The target is a bacterial DUF493 domain-containing protein.

Target sequence: MKEKPKIDYPCEWSYTIITTDSDGMMKEVENLLGGKEYILTLSKKSSKGKYTSYNLTIMVKDEEERNSYFQGLQSINLIKFLI

Starting antibody Fv, with VH and VL each numbered sequentially: VH: QVQLPESGPRLVKPSETLSLTCSVSGEIDDDDLQLWTWIRQHPGKGLEWIGNIFSFGVPFYSPSLKTRLTISIDTSKNQFYLRLNSATAADTAVYYCARLRLTELGGIYYPTGIDVWGQGTTVTVSS VL: DIVMTQSPLSLPVTPGEPASISCRSSQSLLSSNGLNLLDWYLQKPGQSPQLLIYLASNRASGVPDRFSGSGSGTYFTLKISRVEAEDVGVYYCMQSFLSPYTFGQGTKVEIK

A model of the two together, with the target as the first chain:
């Protein structure tokens, strides 16, 4: 079985966030991550403006921390889709 | 039902770019949260997710391929595309385009299966 | 990355008998809302894969009720109550909980 490439930690990791409430989403992300250095950048809006995507970039020290941030972000109801 | 035929060159020389097109038989609505998806299958092996793109042009890539991979979409043509730079023999596979359905449940969207698959196209990377 | 491990990798069957395939994930696929982000696919010989089960236990449209999925967290099962000749092929589980999305190795079901 071919094994997948191993991720070298620590590294920067990026999550894609889809939301319909940008201001609310940004506040909830700050509540979750306010003690950390992160970058939250607007990526794109759908043509009628219903959805807005953001990239959240943060340093992760290992796979456990990467997954912990994912789970924390997943609990934010204003995030309509997270990947 | 939506159909997803793949097209593009079947033979690619090493170091060149593998380029494929997926034509969507239905209309792509960029306000519809669905993920247009590339999957590949190496000879005699299992399935590998390559990446997705939203209808409004936001792509996401497998980390193992990210540095060589571009997925793009043109809703005016109802097409999305795969470009994989610097091809090697390890990229020889059957390539599928597909739709990963997202379903809103309790106000949040979840992946609910790859519900439409193209017929697949074999790409060989060889001298 | 989440590793998906299927068992068995080869499953010879007699038509009319039940079959069971398991899939184990290296970490939980259970979302905070109680959903297991696990799918099952069948790839019949010479064909593209087709969706059988999504969210661990929901049959996709057009899938016969002899197929059922169960399980939660890290262990999942696909059952075929009475195997038919048309059910031969390779079965894959896939997780869509955490990127990169990953498939199991496949289970080849064939008539013995």
């Amino acid at each position: 079985m071919k094994e997948k490439p191993k991720i070298d930690y620590p590294c920067e990791w990026s999550y894609t966030i889809i939301t319909t409430d940008s201001d609310g989403m940004m506040k909830e992300v700050e509540n979750l991550l306010g003690g950390k250095e992160y970058i939250l950048t607007l990526s794109k809006k759908s043509s009628k403006g219903k959805y807005t995507s953001y990239n959240l970039t943060i340093m992760v020290k290992d796979e456990e921390e990467r997954n912990s941030y994912f789970q924390g972000l997943q609990s934010i109801n204003l995030i309509k889709f997270l990947i | 039902q939506v159909q997803l035929p793949e097209s593009g060159p079947r033979l690619v020389k090493p170091s060149e770019t593998l380029s494929l097109t997926c034509s969507v038989s239905g209309e792509i609505d960029d306000d519809d949260l669905q993920l247009w998806t590339w999957i590949r299958q190496h000879p005699g092996k299992g399935l590998e997710w390559i990446g997705n793109i939203f209808s409004f042009g936001v792509p996401f890539y497998s980390p193992s391929l990210k540095t060589r991979l571009t997925i793009s979409i043109d809703t005016s043509k109802n097409q999305f595309y795969l470009r994989l730079n610097s091809a090697t023999a390890a990229d020889t596979a059957v390539y599928y385009c597909a739709r990963l359905r997202l379903t809103e449940l309790g106000g949040i969207y979840y992946p609910t299966g790859i519900d439409v698959w193209g017929q697949g196209t074999t790409v060989t990377v060889s001298s | 990355d989440i590793v998906m491990t299927q068992s068995p990798l080869s499953l010879p069957v007699t038509p009319g008998e039940p079959a069971s395939i398991s899939c184990r994930s290296s970490q939980s696929l259970l979302s905070s809302n109680g959903l297991n982000l696990l799918d099952w696919y069948l790839q019949k010989p010479g064909q593209s894969p087709q969706l059988l089960i999504y969210l661990a236990s929901n049959r996709a449209s057009g899938v016969p009720d002899r197929f059922s999925g169960s399980g939660s967290g890290t262990y999942f099962t696909l059952k075929i109550s009475r195997v038919e000749a048309e059910d031969v092929g390779v079965y894959y589980c896939m997780q869509s909980f955490l990127s990169p999305y990953t498939f199991g190795q496949g289970t080849k079901v064939e008539i013995k």

None of these antibodies has been made or assayed, so all structures and effects on binding are predictions.

## VH F54H with VL F97W

The first mutant, combining F54H in CDR-H2 with F97W in CDR-L3, is predicted to bind about as well as its parent, the starting design. VH His54 rests against the target's Ile18 and Phe81, as the phenylalanine does. VL Trp97 packs against target Phe70 and Gln74, which the smaller ring only grazes. Both sites appear to accept another flat ring, at least in combination, but neither substitution is kept.

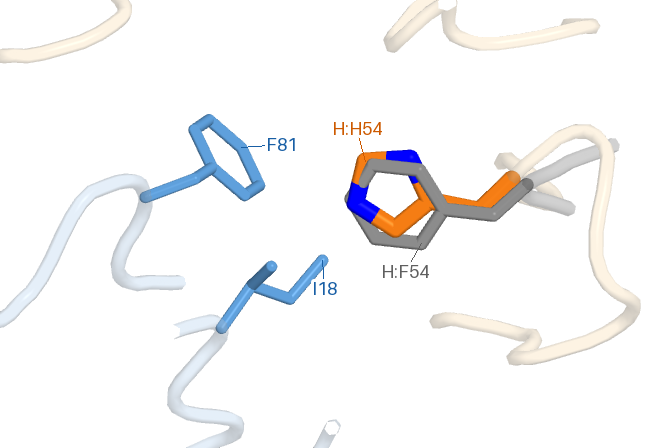
VH F54H beside target Ile18 and Phe81, with the old side chain in gray, the new one in orange and target residues in blue. In every panel, a dashed line is a polar contact in that particular model; a bond that most other predictions lack is treated as absent in the text.

## VH G107Q

G107Q, in CDR-H3, is predicted to be neutral. Glycine and glutamine both hydrogen-bond to target Lys80 through their backbone, and the added side chain finds no partner of its own. The parent retains glycine.

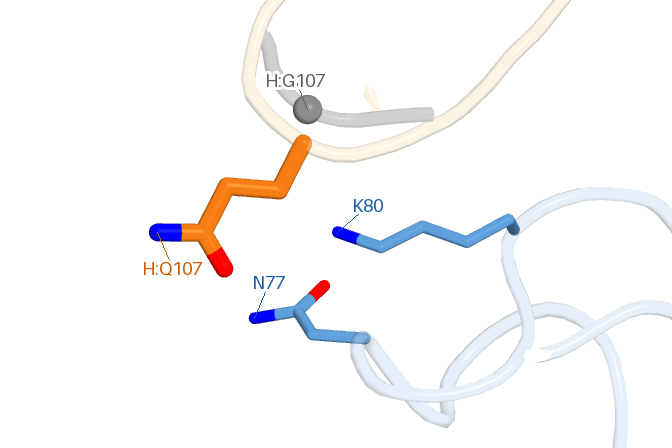
VH G107Q with target Asn77 and Lys80.

## VL L98H

The CDR-L3 substitution L98H is expected to leave affinity essentially unchanged. Histidine preserves the leucine's contact with Phe70 on a target helix and adds a hydrogen bond to nearby Asn67. That bond may only repay the cost of taking polar groups out of water. The parent stands.

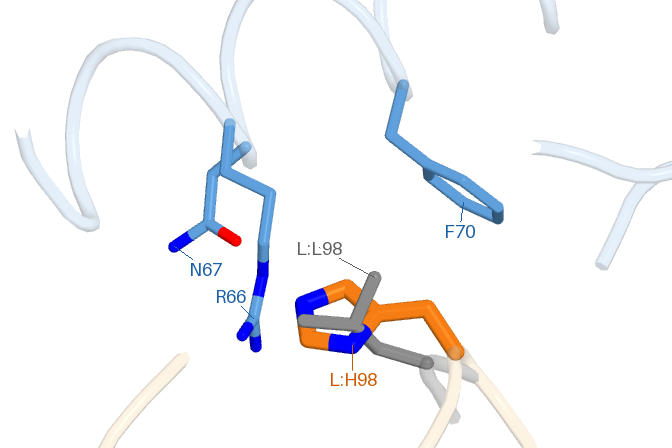
VL L98H with target Arg66, Asn67 and Phe70.

## VH Y109L with VL Y101K

A mutant carrying Y109L in CDR-H3 and Y101K in CDR-L3 is predicted to bind more weakly. VH Leu109 keeps the backbone pairing with target Lys80, but loses the tyrosine's hydrogen bond to target Tyr51 and its packing against Tyr51 and Phe81. VL Lys101 scarcely reaches target Ile83, on which the original ring rests. Either loss of aromatic surface could be responsible, and both substitutions are discarded.

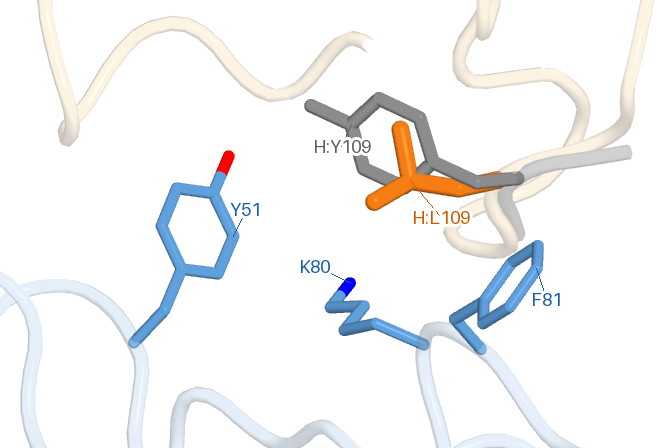
VH Y109L with target Tyr51, Lys80 and Phe81.

## VH F56N

In CDR-H2, F56N is predicted to be deleterious. The phenylalanine lies across target Lys44, Ser46, Tyr51 and Ser53. Asparagine exchanges this packing for a backbone hydrogen bond to Lys44 and a side-chain bond to Ser53, while VH Val58 loses contact with that serine. Broad coverage by a ring seems to be worth more here than these polar bonds, and VH Phe56 stays.

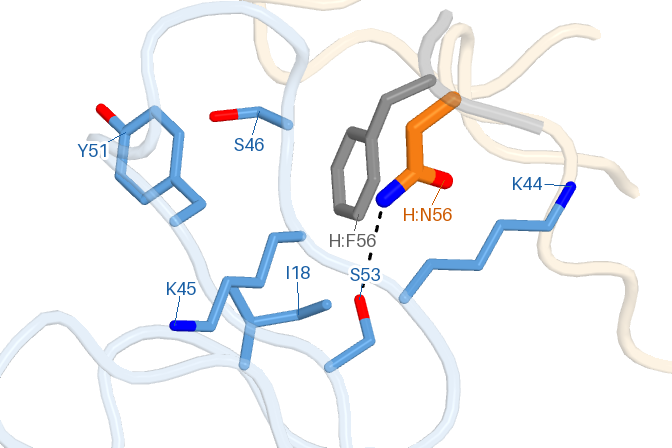
VH F56N among target Ile18, Lys44, Ser46, Tyr51 and Ser53.

## VL L98I

With L98I in CDR-L3, the antibody is predicted to bind neither better nor worse. Isoleucine still meets target Phe70 and also leans on Asn67. Taken with the histidine mutant, this suggests a tolerant position where reaching target Asn67 adds little. Leucine is retained.

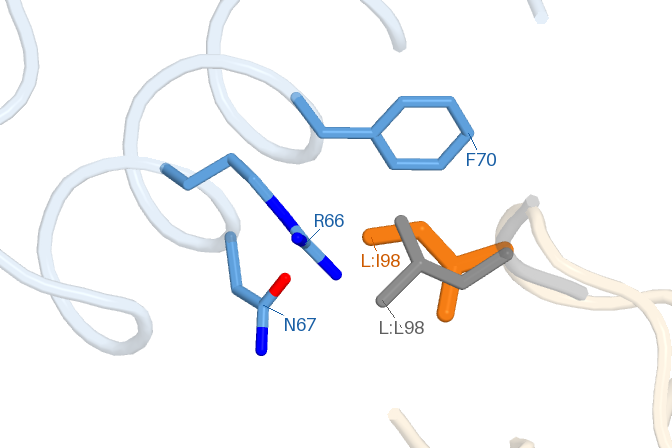
VL L98I with target Arg66, Asn67 and Phe70.

## VH D31Y

D31Y, in CDR-H1, is expected to have little effect on affinity. The aspartate hydrogen-bonds to Ser46 and the backbone of Lys48 in a target loop, whereas tyrosine keeps only the packing against Lys48. VH Leu33 and Phe56 also shed some contacts. The contacts do not explain why these losses are tolerated, and the parent is unchanged.

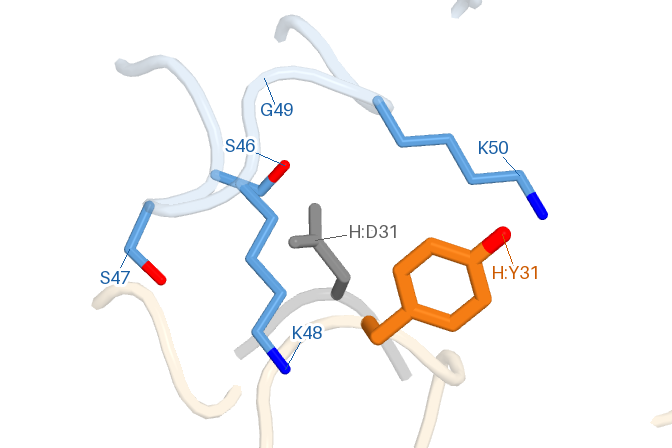
VH D31Y beside the target loop from Ser46 to Lys50.

## VH D31V with VH G57E

Pairing D31V in CDR-H1 with G57E in CDR-H2 is predicted to be neutral. Valine gives up the aspartate's hydrogen bonds and merely brushes target Lys50 and Tyr51. VH Glu57 forms a salt bridge with target Lys44, which glycine hardly contacts. A gain may offset a loss, although the D31Y result makes it equally plausible that both effects are small. Neither substitution is carried forward.

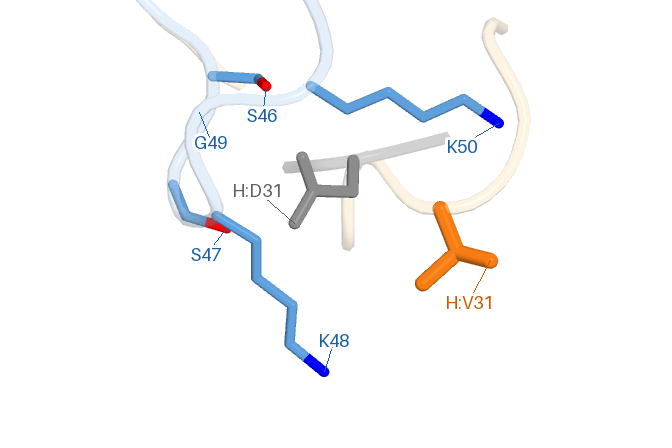
VH D31V beside target residues Ser46 to Lys50.

## VH V58L

The CDR-H2 mutant V58L is predicted to bind more tightly and becomes the parent. Valine packs against target Lys44 and Ser53, while leucine makes only glancing contact over a wider patch of the target's strands that also includes Thr16, Ile18 and Ser43. VH Phe56 trades target Tyr51 for Ile18, and VH Leu33 and Leu35 lose contact with target Ile18 and Phe81, respectively. The longer side chain may let the loop settle more favorably, but the contacts offer no clear explanation.

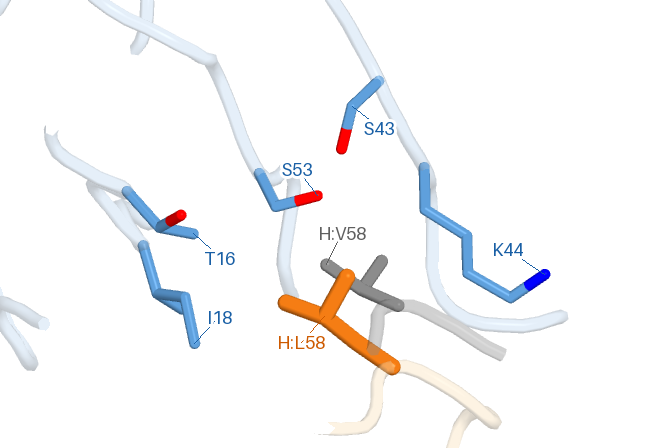
VH V58L with target Thr16, Ile18, Ser43, Lys44 and Ser53.

## VH D31E

D31E lengthens the CDR-H1 acid by one methylene group and is expected to enhance affinity. Glutamate preserves the aspartate's interactions with target Ser46 and Lys48, and adds hydrogen bonds to the Ser47 side chain and the backbone of Ser47 and Lys50. The extra reach probably seats the carboxylate among the loop's hydroxyl and amide donors, which suit a negatively charged acceptor. VH Glu31 joins Leu58 in the parent.

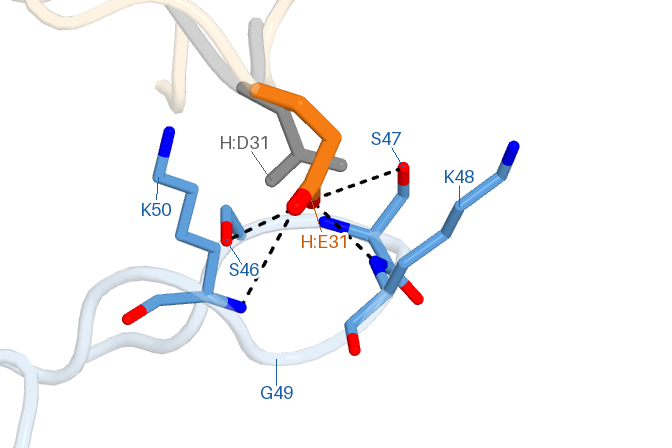
VH D31E at the target loop spanning Ser46 to Lys50.

## VH E31L

At the same position, E31L is predicted to be strongly deleterious. Leucine still lies against target Lys48, but its side chain cannot accept any of the glutamate's hydrogen bonds. VH Phe56 also loses target Ile18 and Ser53, although some packing appears elsewhere. Since replacing aspartate has little predicted cost, the value of an acid here seems to depend on its reaching the fuller network. Glutamate is kept.

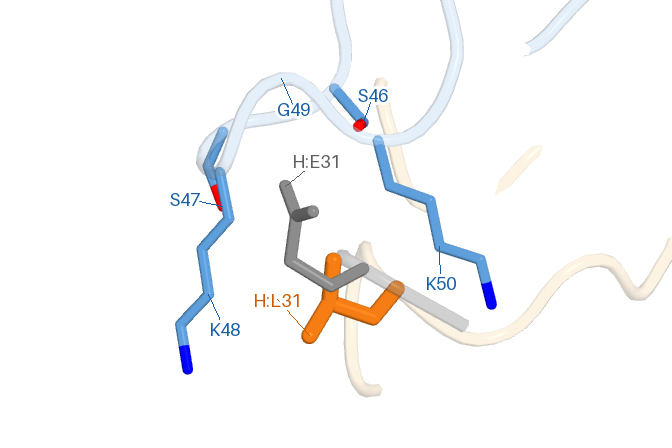
VH E31L with target Ser46, Ser47, Lys48, Gly49 and Lys50.

## VH D30L

The neighboring CDR-H1 substitution D30L is expected to reduce affinity. Aspartate hydrogen-bonds to both the side chain and the backbone of target Ser47, whereas leucine simply rests against it. VH Glu31 also loses its bond to the backbone of target Lys50, suggesting that VH Asp30 both grips the loop and helps position its neighbor. The substitution is dropped.

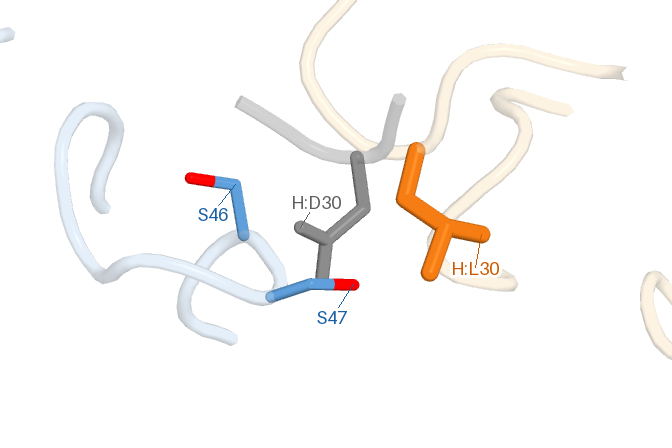
VH D30L with target Ser46 and Ser47.

## VH I108Q with VH Y110W

Together, I108Q and Y110W in CDR-H3 are predicted to be beneficial. Glutamine keeps the isoleucine's contact with target Asn77 and adds hydrogen bonds to the backbone of Gln74, Ile76 and Ile79. Its amide can both donate and accept, which suits exposed main chain at the end of a helix. Tryptophan packs against target Gln74, where tyrosine has no persistent contact with the target, while VH Tyr109 loses its packing against target Lys80. The contributions cannot be separated, and both substitutions enter the parent.

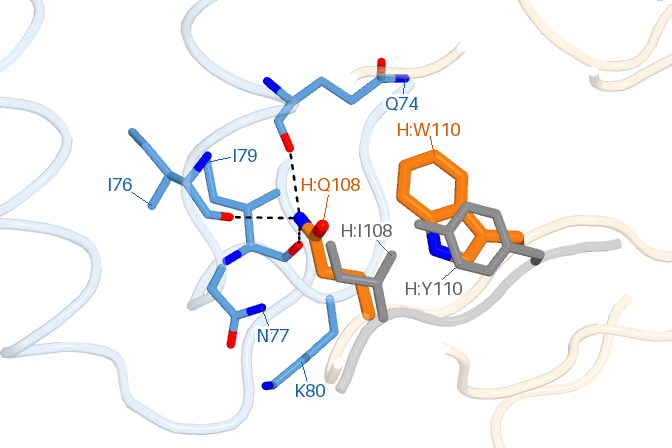
VH I108Q and Y110W with target Gln74, Ile76, Asn77, Ile79 and Lys80.

## VH L58V with VH Q108T

Combining the CDR-H2 reversion L58V with Q108T in CDR-H3 gives a mutant predicted to bind far worse. Valine regains its packing against target Lys44 and Ser53. Threonine touches target Asn77 and Lys80 but seems too short for the glutamine's bonds to the target backbone, and VH Gly106 loses its bond to Asn77. The earlier preference for leucine suggests that the reversion contributes, so the decline cannot be assigned to threonine alone. The parent keeps VH Leu58 and Gln108.

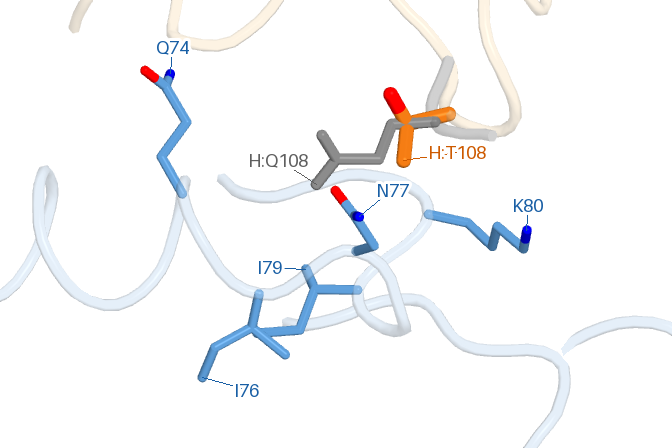
VH Q108T with target Gln74, Ile76, Asn77, Ile79 and Lys80.

## VH F60R with VL Y101F

The mutant bearing F60R in CDR-H2 and Y101F in CDR-L3 is predicted to bind more weakly. Arginine hydrogen-bonds to target Thr16 but gives up the phenylalanine's packing against Ile83, and VH Phe56 and Gly106 lose contacts too. At VL position 101, either ring only skims the target. Lost nonpolar contact with target Ile83 is a plausible cause, though the pairing prevents a firm assignment. Neither substitution is adopted.

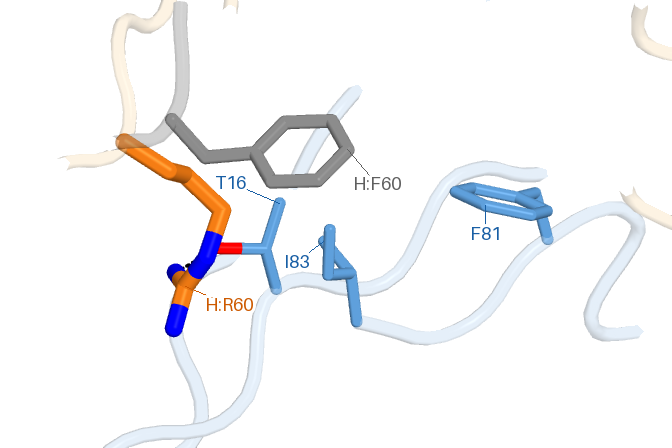
VH F60R with target Thr16, Phe81 and Ile83.

## The final design and the target's preferences

The best design carries VH D31E, V58L, I108Q and Y110W, with VL unchanged. Its interface is modelled with confidence, and it is predicted to bind far more tightly than the starting antibody.

Final sequence: VH: QVQLPESGPRLVKPSETLSLTCSVSGEIDDEDLQLWTWIRQHPGKGLEWIGNIFSFGLPFYSPSLKTRLTISIDTSKNQFYLRLNSATAADTAVYYCARLRLTELGGQYWPTGIDVWGQGTTVTVSS VL: DIVMTQSPLSLPVTPGEPASISCRSSQSLLSSNGLNLLDWYLQKPGQSPQLLIYLASNRASGVPDRFSGSGSGTYFTLKISRVEAEDVGVYYCMQSFLSPYTFGQGTKVEIK

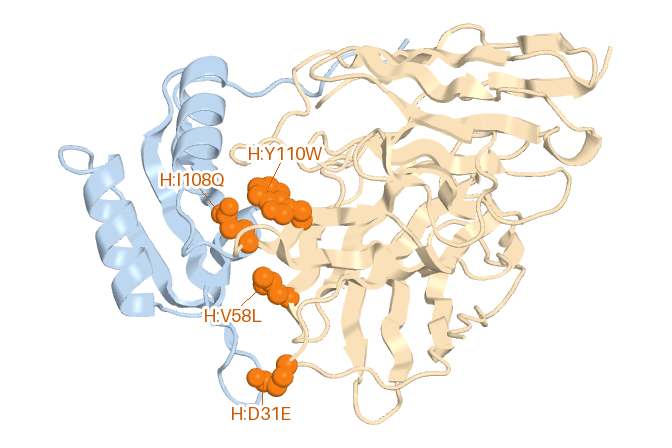
The whole final complex, with the target in pale blue, the antibody in pale orange and side chains that differ from the start as orange spheres.

The predictions favor polar side chains that reach the target's exposed backbone. At the target loop from Ser46 to Lys50, this means VH Asp30 and the longer acid Glu31. Around target Gln74 to Ile79, it means VH Gln108, accompanied by the large ring of Trp110, although their benefit is seen only as a pair.

Over the target's strands, the predictions favor aromatic and aliphatic surface: VH Phe56 across target Ile18, Lys44 and Ser53, with leucine preferred to valine at VH position 58. Paired substitutions also argue for keeping VH Phe60 against target Ile83 and VH Tyr109 beside target Tyr51. VH positions 54 and 107 and VL positions 97 and 98 accept the replacements tried without predicted gain.

The changes to avoid are leucine in place of the CDR-H1 acids, asparagine at VH position 56 and, less certainly, a shorter residue at VH position 108 or the loss of the rings at VH positions 60 and 109. An isolated new hydrogen bond or salt bridge brings no predicted advantage in these mutants; polar substitutions fare best when they build a network with the target backbone while preserving their existing packing.